Biochemist: What surface of the target does the binder cover?

Structural biologist: A broad stretch of an aminoglycoside phosphotransferase domain-containing protein from Bacillales, taking in charged loops, part of a strand and several helices. The binder is a helical minibinder of 80 residues.

Biochemist: Here is the target: MKEGTFFLNSLEEVLSCWKQYDWEVKLKKVLNKKVKLVDEKIECLKNTREKTSIWKLILTDGREFIPIVLKIYKQPLKENHRLEINMYQKAYNIYQEFMPKLYWLEPNVNGEETWMFTECLQPLRGQIKLAPKHLEQIIPTVAKFHAITYDKRFLQHADLFDSSLPYFDSEEKVKERTKGIKKAKENLERAMKDPNLTELIAPRYKIIKKILKKGPVFFPEITESGQCLIHGDLHVHNICCENARDVENWKITLIDWESAKHYPCWYDLVVLVELLIDFRSDWQQSEEEIRRNCVQVYCEEMLKYGITFNEDPLNLLKKAYLQRTLEKKLSSHLQKVLGGGKSTLLKRYLEKIEVWGKELGLY

And the starting binder: ETPFEILEEAKEAVKKAVFKPFNEIIPKIEDPADKEAFKKLKRAVGQAIFEVFNALRDAIEVIYYDGDWAELAKYLEDDN

Backbone model:
């Protein structure tokens, strides 16, 4: 595999463009400090054929180093990149405490790229050995973030968003969901014929087939109310915390906003809590307690913002897990294994479809 | 004093040592095309160092931090 051919930008291109556009002058105004780039400390954090690259830059004022993030988008912008830029330009008006500060956005660099400079915050990853109790320090921020646009409150802020924001019931998302379920049915049949999957699928084949017929909306009650602006990819790599050494009162920010959407609030807790449990086999013997505690913290915080739920919140989380899994994840993870790859989550998805599907009346 | 902090310190020390001969040689190169080629090589080596240390960080994460977060993040990114 020739991996070196996938770079969107070279370091040389970034440095050359840096010199053409007096960035230090622009950043001086925002940072309120005279700064210079330390060009030997530039690191490429991500550089893919997905039309983006991410760079950690180090500035200095002569006394200290000041890290910043540069995200480069190749033009023309994809819809999810336009969304992320809009989050920083407009939605930041209501989300300042939850995301990095935008230092500078240059829409047109050399007619080819958009450059976005932001605050470089300290990732939670690597500061602590993650344990279930730490989710209880993250969740209050998630609740506060969700509450701002919960249900009808979103209408008060709708002018901050444009056509790039996905909606659960949009024509495009309905079409995607319908295709995902059709593909899940097809992949389920292929999996029954695959010697690497047959043993895993056969015990639950009839059940899953029956459940899939009930789509594309398996649980209308989580989609008809309780929607808000969600992060959409809320796992621990997208979480920053400057005071993670403190026992409590963590100050949480979120990065990587390109998956934001107007969706059921519980989708973010599925990613943050349930997928983490699914990866952490050492947590699974206590999974019911972990899940219950996390849901309790979320609901207590939402109550502070005047939000209550009409149904057992644990059931709402489970319904969101199943809706998310059945509409897209089952198909994509089956496809990955059918193509010779591996899926850490597939077995847990199948088990929860069976167990929670029965508990919640899907069969 | 976390394993990630120790690893970051080691990465910076390796970069410093590896870049030292580049920093001494490049200013002495008279041909502009050759000088530019060596600057590009220095940066490619730096990126290779970053990739090696990222792989080490990912391995330490599995072993010490009880997480395979790189794998999880990769699957979640495929949903965009």
């Amino acid at each position: 595999m020739k991996e070196g051919t996938f770079f969107l930008n070279s370091l040389e291109e970034v440095l050359s463009c840096w010199k053409q556009y007096d960035w230090e002058v622009k950043l001086k105004k925002v940072l309120n400090k005279k700064v210079k780039l330390v060009d030997e400390k530039i690191e490429c954090l991500k550089n893919t054929r997905e039309k983006t690259s991410i760079w950690k830059l180090i500035l200095t004022d002569g006394r200290e180093f000041i890290p910043i993030v540069l995200k480069i988008y190749k033009q023309p912008l994809k819809e999810n990149h336009r969304l992320e830029i809009n989050m920083y330009q407009k939605a930041y008006n209501i989300y300042q405490e939850f995301m990095p500060k935008l230092y500078w956005l240059e829409p047109n660099v050399n007619g080819e790229e958009t450059w976005m400079f932001t605050e470089c915050l300290q990732p939670l990853r690597g500061q602590i050995k993650l344990a279930p109790k730490h989710l209880e320090q993250i969740i209050p921020t998630v609740a506060k973030f969700h509450a701002i646009t919960y249900d009808k409150r979103f209408l008060q802020h709708a002018d901050l968003f444009d056509s790039s924001l996905p909606y659960f019931d949009s024509e495009e998302k309905v079409k995607e969901r319908t295709k995902g379920i059709k593909k899940a049915k097809e992949n389920l049949e292929r999996a029954m014929k695959d010697p690497n999957l047959t043993e895993l699928i056969a015990p639950r084949y009839k059940i899953i087939k029956k459940i899939l017929k009930k789509g594309p909306v398996f649980f209308p009650e989580i989609t008809e109310s309780g929607q808000c602006l969600i992060h959409g990819d809320l796992h621990v790599h997208n979480i920053c915390c400057e005071n993670a050494r403190d026992v409590e009162n963590w100050k949480i920010t979120l990065i990587d906003w390109e998956s934001a959407k107007h969706y059921p609030c519980w989708y973010d807790l599925v990613v943050l809590v349930e997928l983490l449990i699914d990866f952490r086999s050492d947590w699974q013997q206590s999974e019911e307690e972990i899940r219950r505690n996390c849901v309790q913290v979320y609901c207590e915080e939402m109550l502070k913002y005047g939000i209550t739920f009409n149904e057992d919140p644990l059931n709402l989380l489970k319904k969101a897990y199943l809706q998310r899994t059945l509409e897209k994840k089952l198909s994509s993870h089956l496809q990955k294994v059918l193509g010779g790859g591996k899926s850490t989550l597939l077995k847990r998805y199948l088990e929860k479809i069976e167990v929670w599907g029965k508990e919640l009346g899907l069969y | 004093e976390t394993p990630f902090e120790i690893l970051e310190e080691a990465k910076e020390a390796v970069k410093k040592a590896v870049f030292k001969p580049f920093n001494e040689i490049i200013p002495k190169i008279e041909d502009p095309a050759d000088k530019e080629a060596f600057k590009k090589l220095k940066r490619a080596v730096g990126q290779a160092i970053f990739e090696v240390f990222n792989a080490l960080r990912d391995a330490i994460e599995v072993i010490y931090y009880d997480g395979d977060w790189a794998e999880l993040a990769k699957y979640l990114e495929d949903d965009n």

Structural biologist: All the structures and binding effects we discuss are computed, not measured.

Biochemist: What does the binder mutation N54R do?

Structural biologist: Predicted affinity is higher. N54, in helix 2, has no stable partner, whereas arginine forms a salt bridge with target E43 and a hydrogen bond to the backbone of target C44. Its reach and positive charge probably suit this strand. This variant becomes the working design.

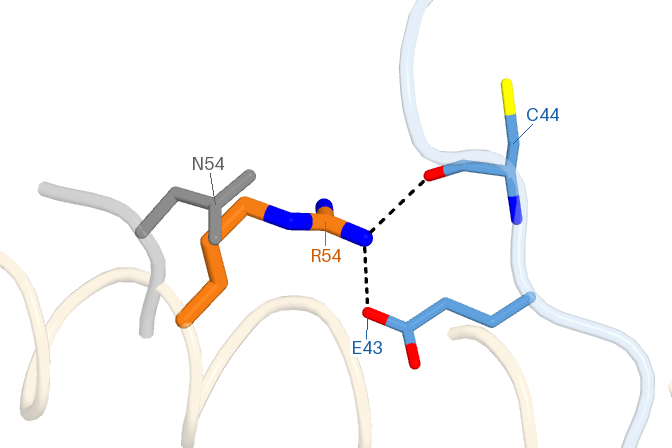
N54R beside target E43 and C44, with the old side chain gray, the new one orange and target residues blue. These views use one predicted model apiece and draw its polar contacts as dashes; the text follows the consensus of the predictions, so the two can differ.

Biochemist: And R43H, W69A and Y75K together?

Structural biologist: Predicted affinity is much lower, so the working design stands. In it, R43 pairs with target E12 and D39, W69 rests against target L130, V236 and H237, and Y75 meets target F279 and T344. The variant cannot be placed reliably. Losing salt bridges and two aromatic rings could explain that, but no single mutation can be blamed.

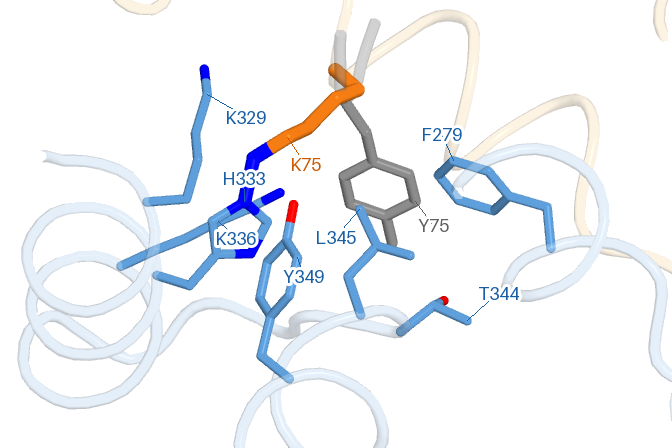
Y75K with nearby target residues, including F279, H333 and T344.

Biochemist: How about K15F, Q47M and R54W?

Structural biologist: They give higher predicted affinity, and all are kept. In helix 1, F15 lies against target K41, removing a close pairing of positive charges. M47 reaches the hydrophobic target L11, where glutamine only grazed target residues 42 to 44. W54 gives up the salt bridge but hydrogen bonds to target E43 and covers it and C44. Their separate contributions are unknown.

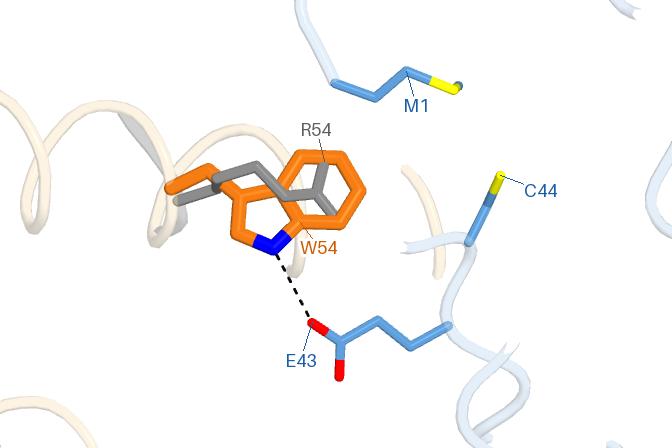
R54W with target M1, E43 and C44.

Biochemist: What happens with K40A, R43K and E77N?

Structural biologist: Predicted affinity is far lower, and none is retained. Beforehand, K40 touches target E12, R43 bridges to target E12 and D39 while lying along L11 and L15, and E77 merely brushes target D233. The variant has no trustworthy placement. Lysine may not reproduce arginine's spread of hydrogen bonds, though the other mutations could matter too.

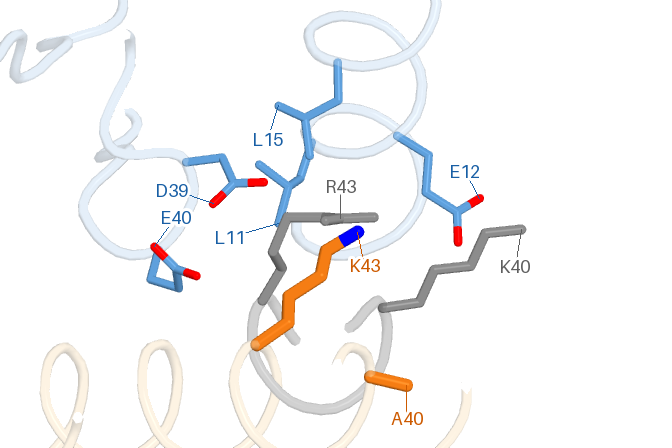
R43K and K40A with target L11, E12, L15, D39 and E40.

Biochemist: And F50M, Y65D and L72Y?

Structural biologist: This set is dropped for much lower predicted affinity. It alters three contacts: F50 with target K41 and E43, Y65 with the target loop around I128, and L72 with target F279. The new arrangement is too uncertain to read, but removing two rings from helix 2 plausibly costs packing.

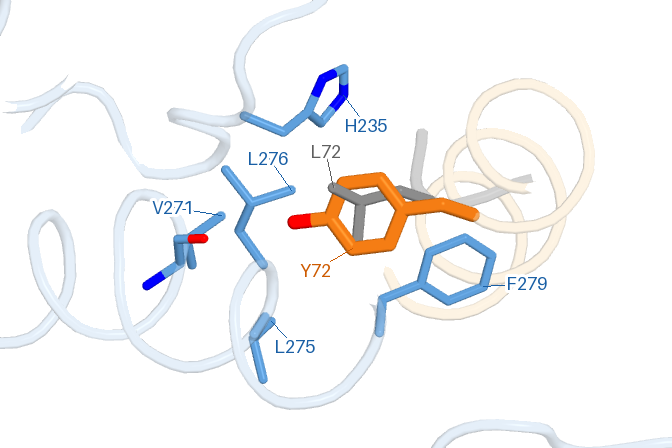
L72Y with target residues including L275, L276 and F279.

Biochemist: What comes of W54R with L72F?

Structural biologist: Higher predicted affinity, so both enter the working design. R54 regains its salt bridge to target E43 and its backbone bond to target C44. In helix 3, L72 meets only target F279, while phenylalanine also reaches L275 and L276. The larger ring probably fills this hydrophobic patch better, although its effect is not isolated.

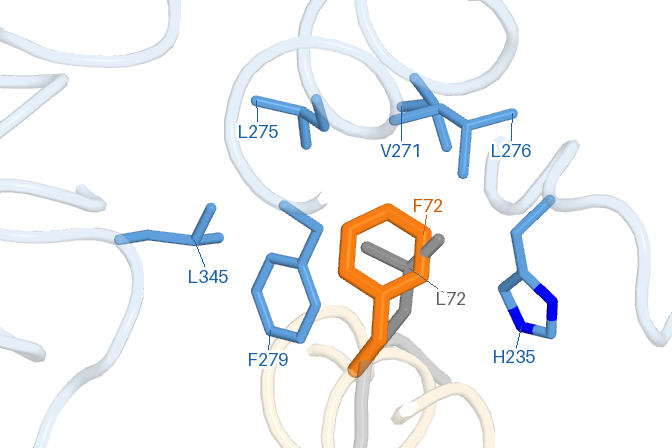
L72F among target L275, L276, F279 and their neighbors.

Biochemist: What about Y64W, Y65Q and N80H?

Structural biologist: Predicted affinity moves higher, and all three carry forward. Y64 scarcely reaches target K129, but W64 spreads across target G126, I128 and K129, the surface Y65 covered. Q65 replaces tyrosine's hydrogen bond to the target G126 backbone with bonds to the backbone of I128 and L130. The pair seems to divide packing and hydrogen bonding between them. H80 just brushes target D233, where asparagine had no lasting contact.

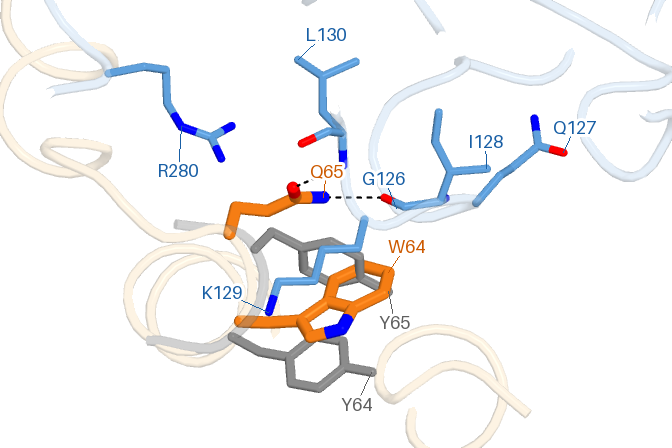
Y65Q and Y64W with target G126 through L130 and R280.

Biochemist: How do F15K and R54N fare?

Structural biologist: With these reversions, predicted affinity is far lower, so F15 and R54 stay. K15 hardly reaches target E40 and K41, and N54 loses the bonds to target E43 and C44. Both changes appear to loosen the same region, and new contacts elsewhere, including binder K11 with target E43, do not compensate.

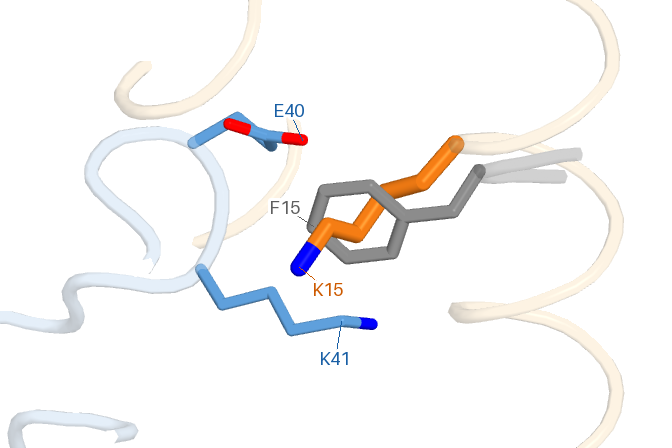
F15K beside target E40 and K41.

Biochemist: And F19A, F50Y and D58E?

Structural biologist: Predicted affinity comes out much lower, and the variant is set aside. A19 loses the ring's contact with target E40. E58 keeps aspartate's charge but not its salt bridge to target R125. Y50 preserves the packing on target K41, I42 and E43 and adds a hydrogen bond to the K41 backbone, so the visible losses lie at the other two positions.

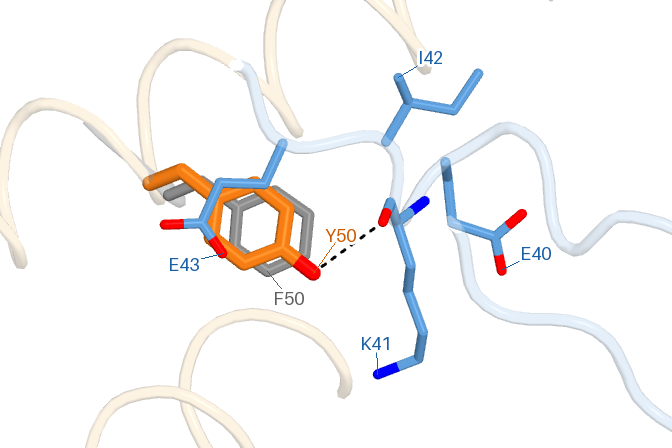
F50Y with target E40, K41, I42 and E43.

Biochemist: What do F15L, D58L and Q65I do?

Structural biologist: They leave predicted affinity far lower and are discarded. L15 loses hold of target K41, L58 cannot form a salt bridge with target R125, and the I65 side chain cannot hydrogen bond to the target backbone at I128 and L130. Hydrophobic character alone seems a poor substitute for shape and polar partners.

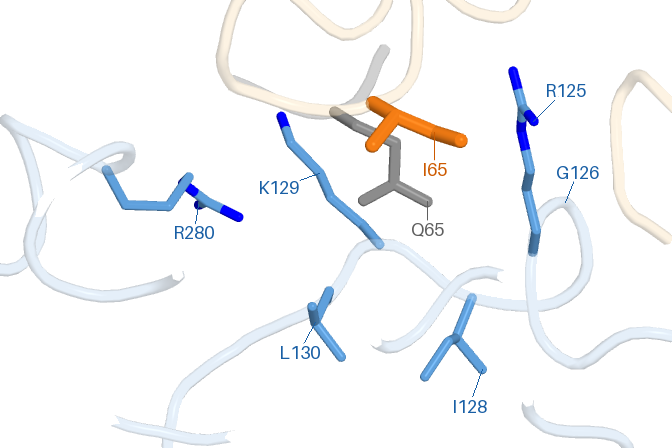
Q65I with target residues including G126, I128, K129 and L130.

Biochemist: How about D66G, D68N and W69M?

Structural biologist: Predicted affinity is higher, making this the working design. G66, in a loop, gives up a salt bridge to target K129 and a backbone bond to target R280, but removes a negative charge near target D282. N68 packs against target F279 and R280 in place of a backbone bond to F279. M69 keeps target L130 and R280 while trading V236 and H237 for L276. Less repulsion may help, but binder D58 and D78 also lose salt bridges, so the contacts do not clearly explain the gain.

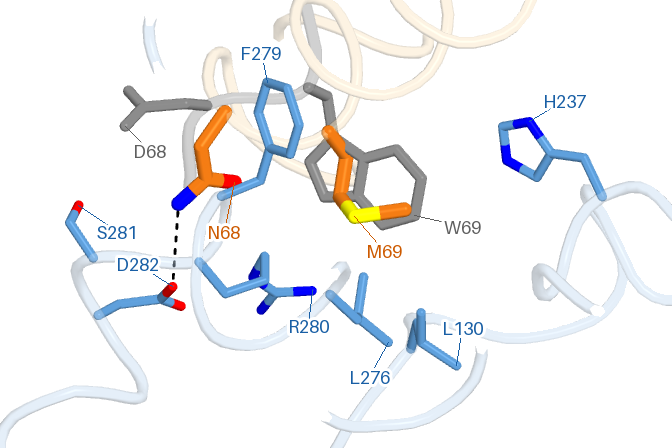
W69M and D68N with target residues including L130, L276, F279 and R280.

Biochemist: What does F50Y do alone?

Structural biologist: Predicted affinity is essentially unchanged, and F50 stays. Either ring covers target K41, I42 and E43, and tyrosine's extra bond to the K41 backbone brings no net benefit. This suggests that F19A, D58E or both drove the earlier loss, although the background differs.

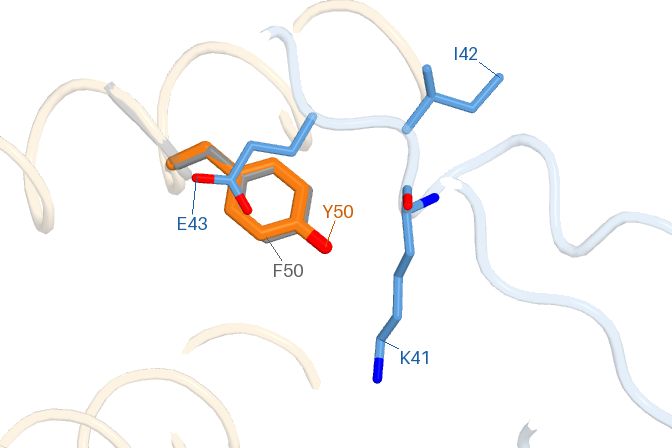
F50Y beside target K41, I42 and E43.

Biochemist: And D78H?

Structural biologist: It leaves predicted affinity about level and is not adopted. Neither residue at this loop position holds a stable target contact, which probably explains the indifference.

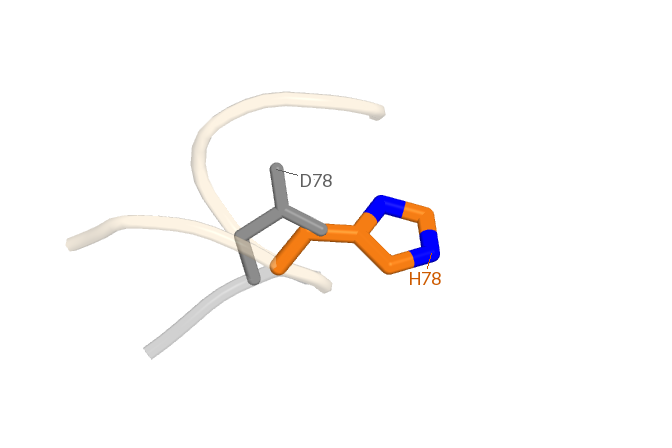
D78H, with no target residue close enough to draw.

Biochemist: What about F50L, R54M and D79I?

Structural biologist: Predicted affinity is much lower, so none is kept. L50 loses target I42, and M54 loses arginine's bonds to target E43 and C44. Unlike the unengaged D79, I79 nestles against target H235, V271 and L275, but that apparently cannot offset the losses, which include binder M69's contacts with target L130 and L276.

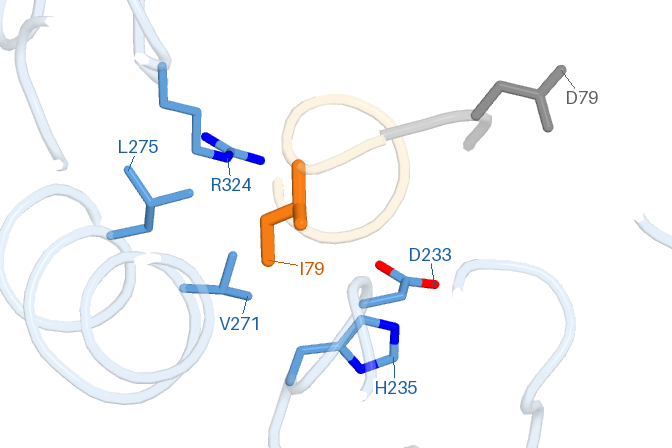
D79I, with the old binder laid onto the new pose, near target D233, H235, V271, L275 and R324.

Biochemist: Which design is best overall?

Structural biologist: The one carrying K15F, Q47M, N54R, Y64W, Y65Q, D66G, D68N, W69M, L72F and N80H. Its predicted affinity is far higher than the starting binder's, and its interface is modelled with confidence.

Its sequence is: ETPFEILEEAKEAVFKAVFKPFNEIIPKIEDPADKEAFKKLKRAVGMAIFEVFRALRDAIEVIWQGGNMAEFAKYLEDDH

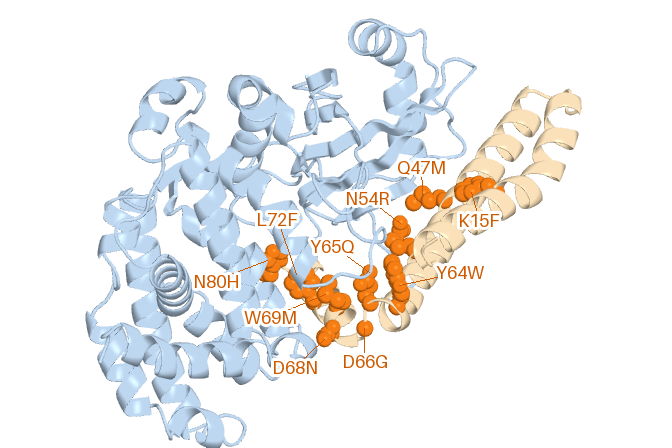
The final complex, with the target pale blue, the binder pale orange and side chains that differ from the start as orange spheres.

Biochemist: So what does this target want from a binder?

Structural biologist: Around target residues 40 to 44, the predictions favor aromatic rings at binder positions 15, 19 and 50, plus arginine at 54, the only gain shown by a lone mutation. Nearby, they favor binder R43 against target E12 and D39, and binder M47 against target L11. The target loop from G126 to L130 suits a broad ring at binder 64 and a hydrogen-bonding amide at 65. The patch around target L276 and F279 suits binder M69, F72 and Y75.

Most of this rests on grouped mutations. With that caution, the predictions argue against placing lysine beside target K41, replacing binder R43, swapping polar anchors for aliphatic side chains, or giving up helix 2 contacts for new ones at the binder's tail.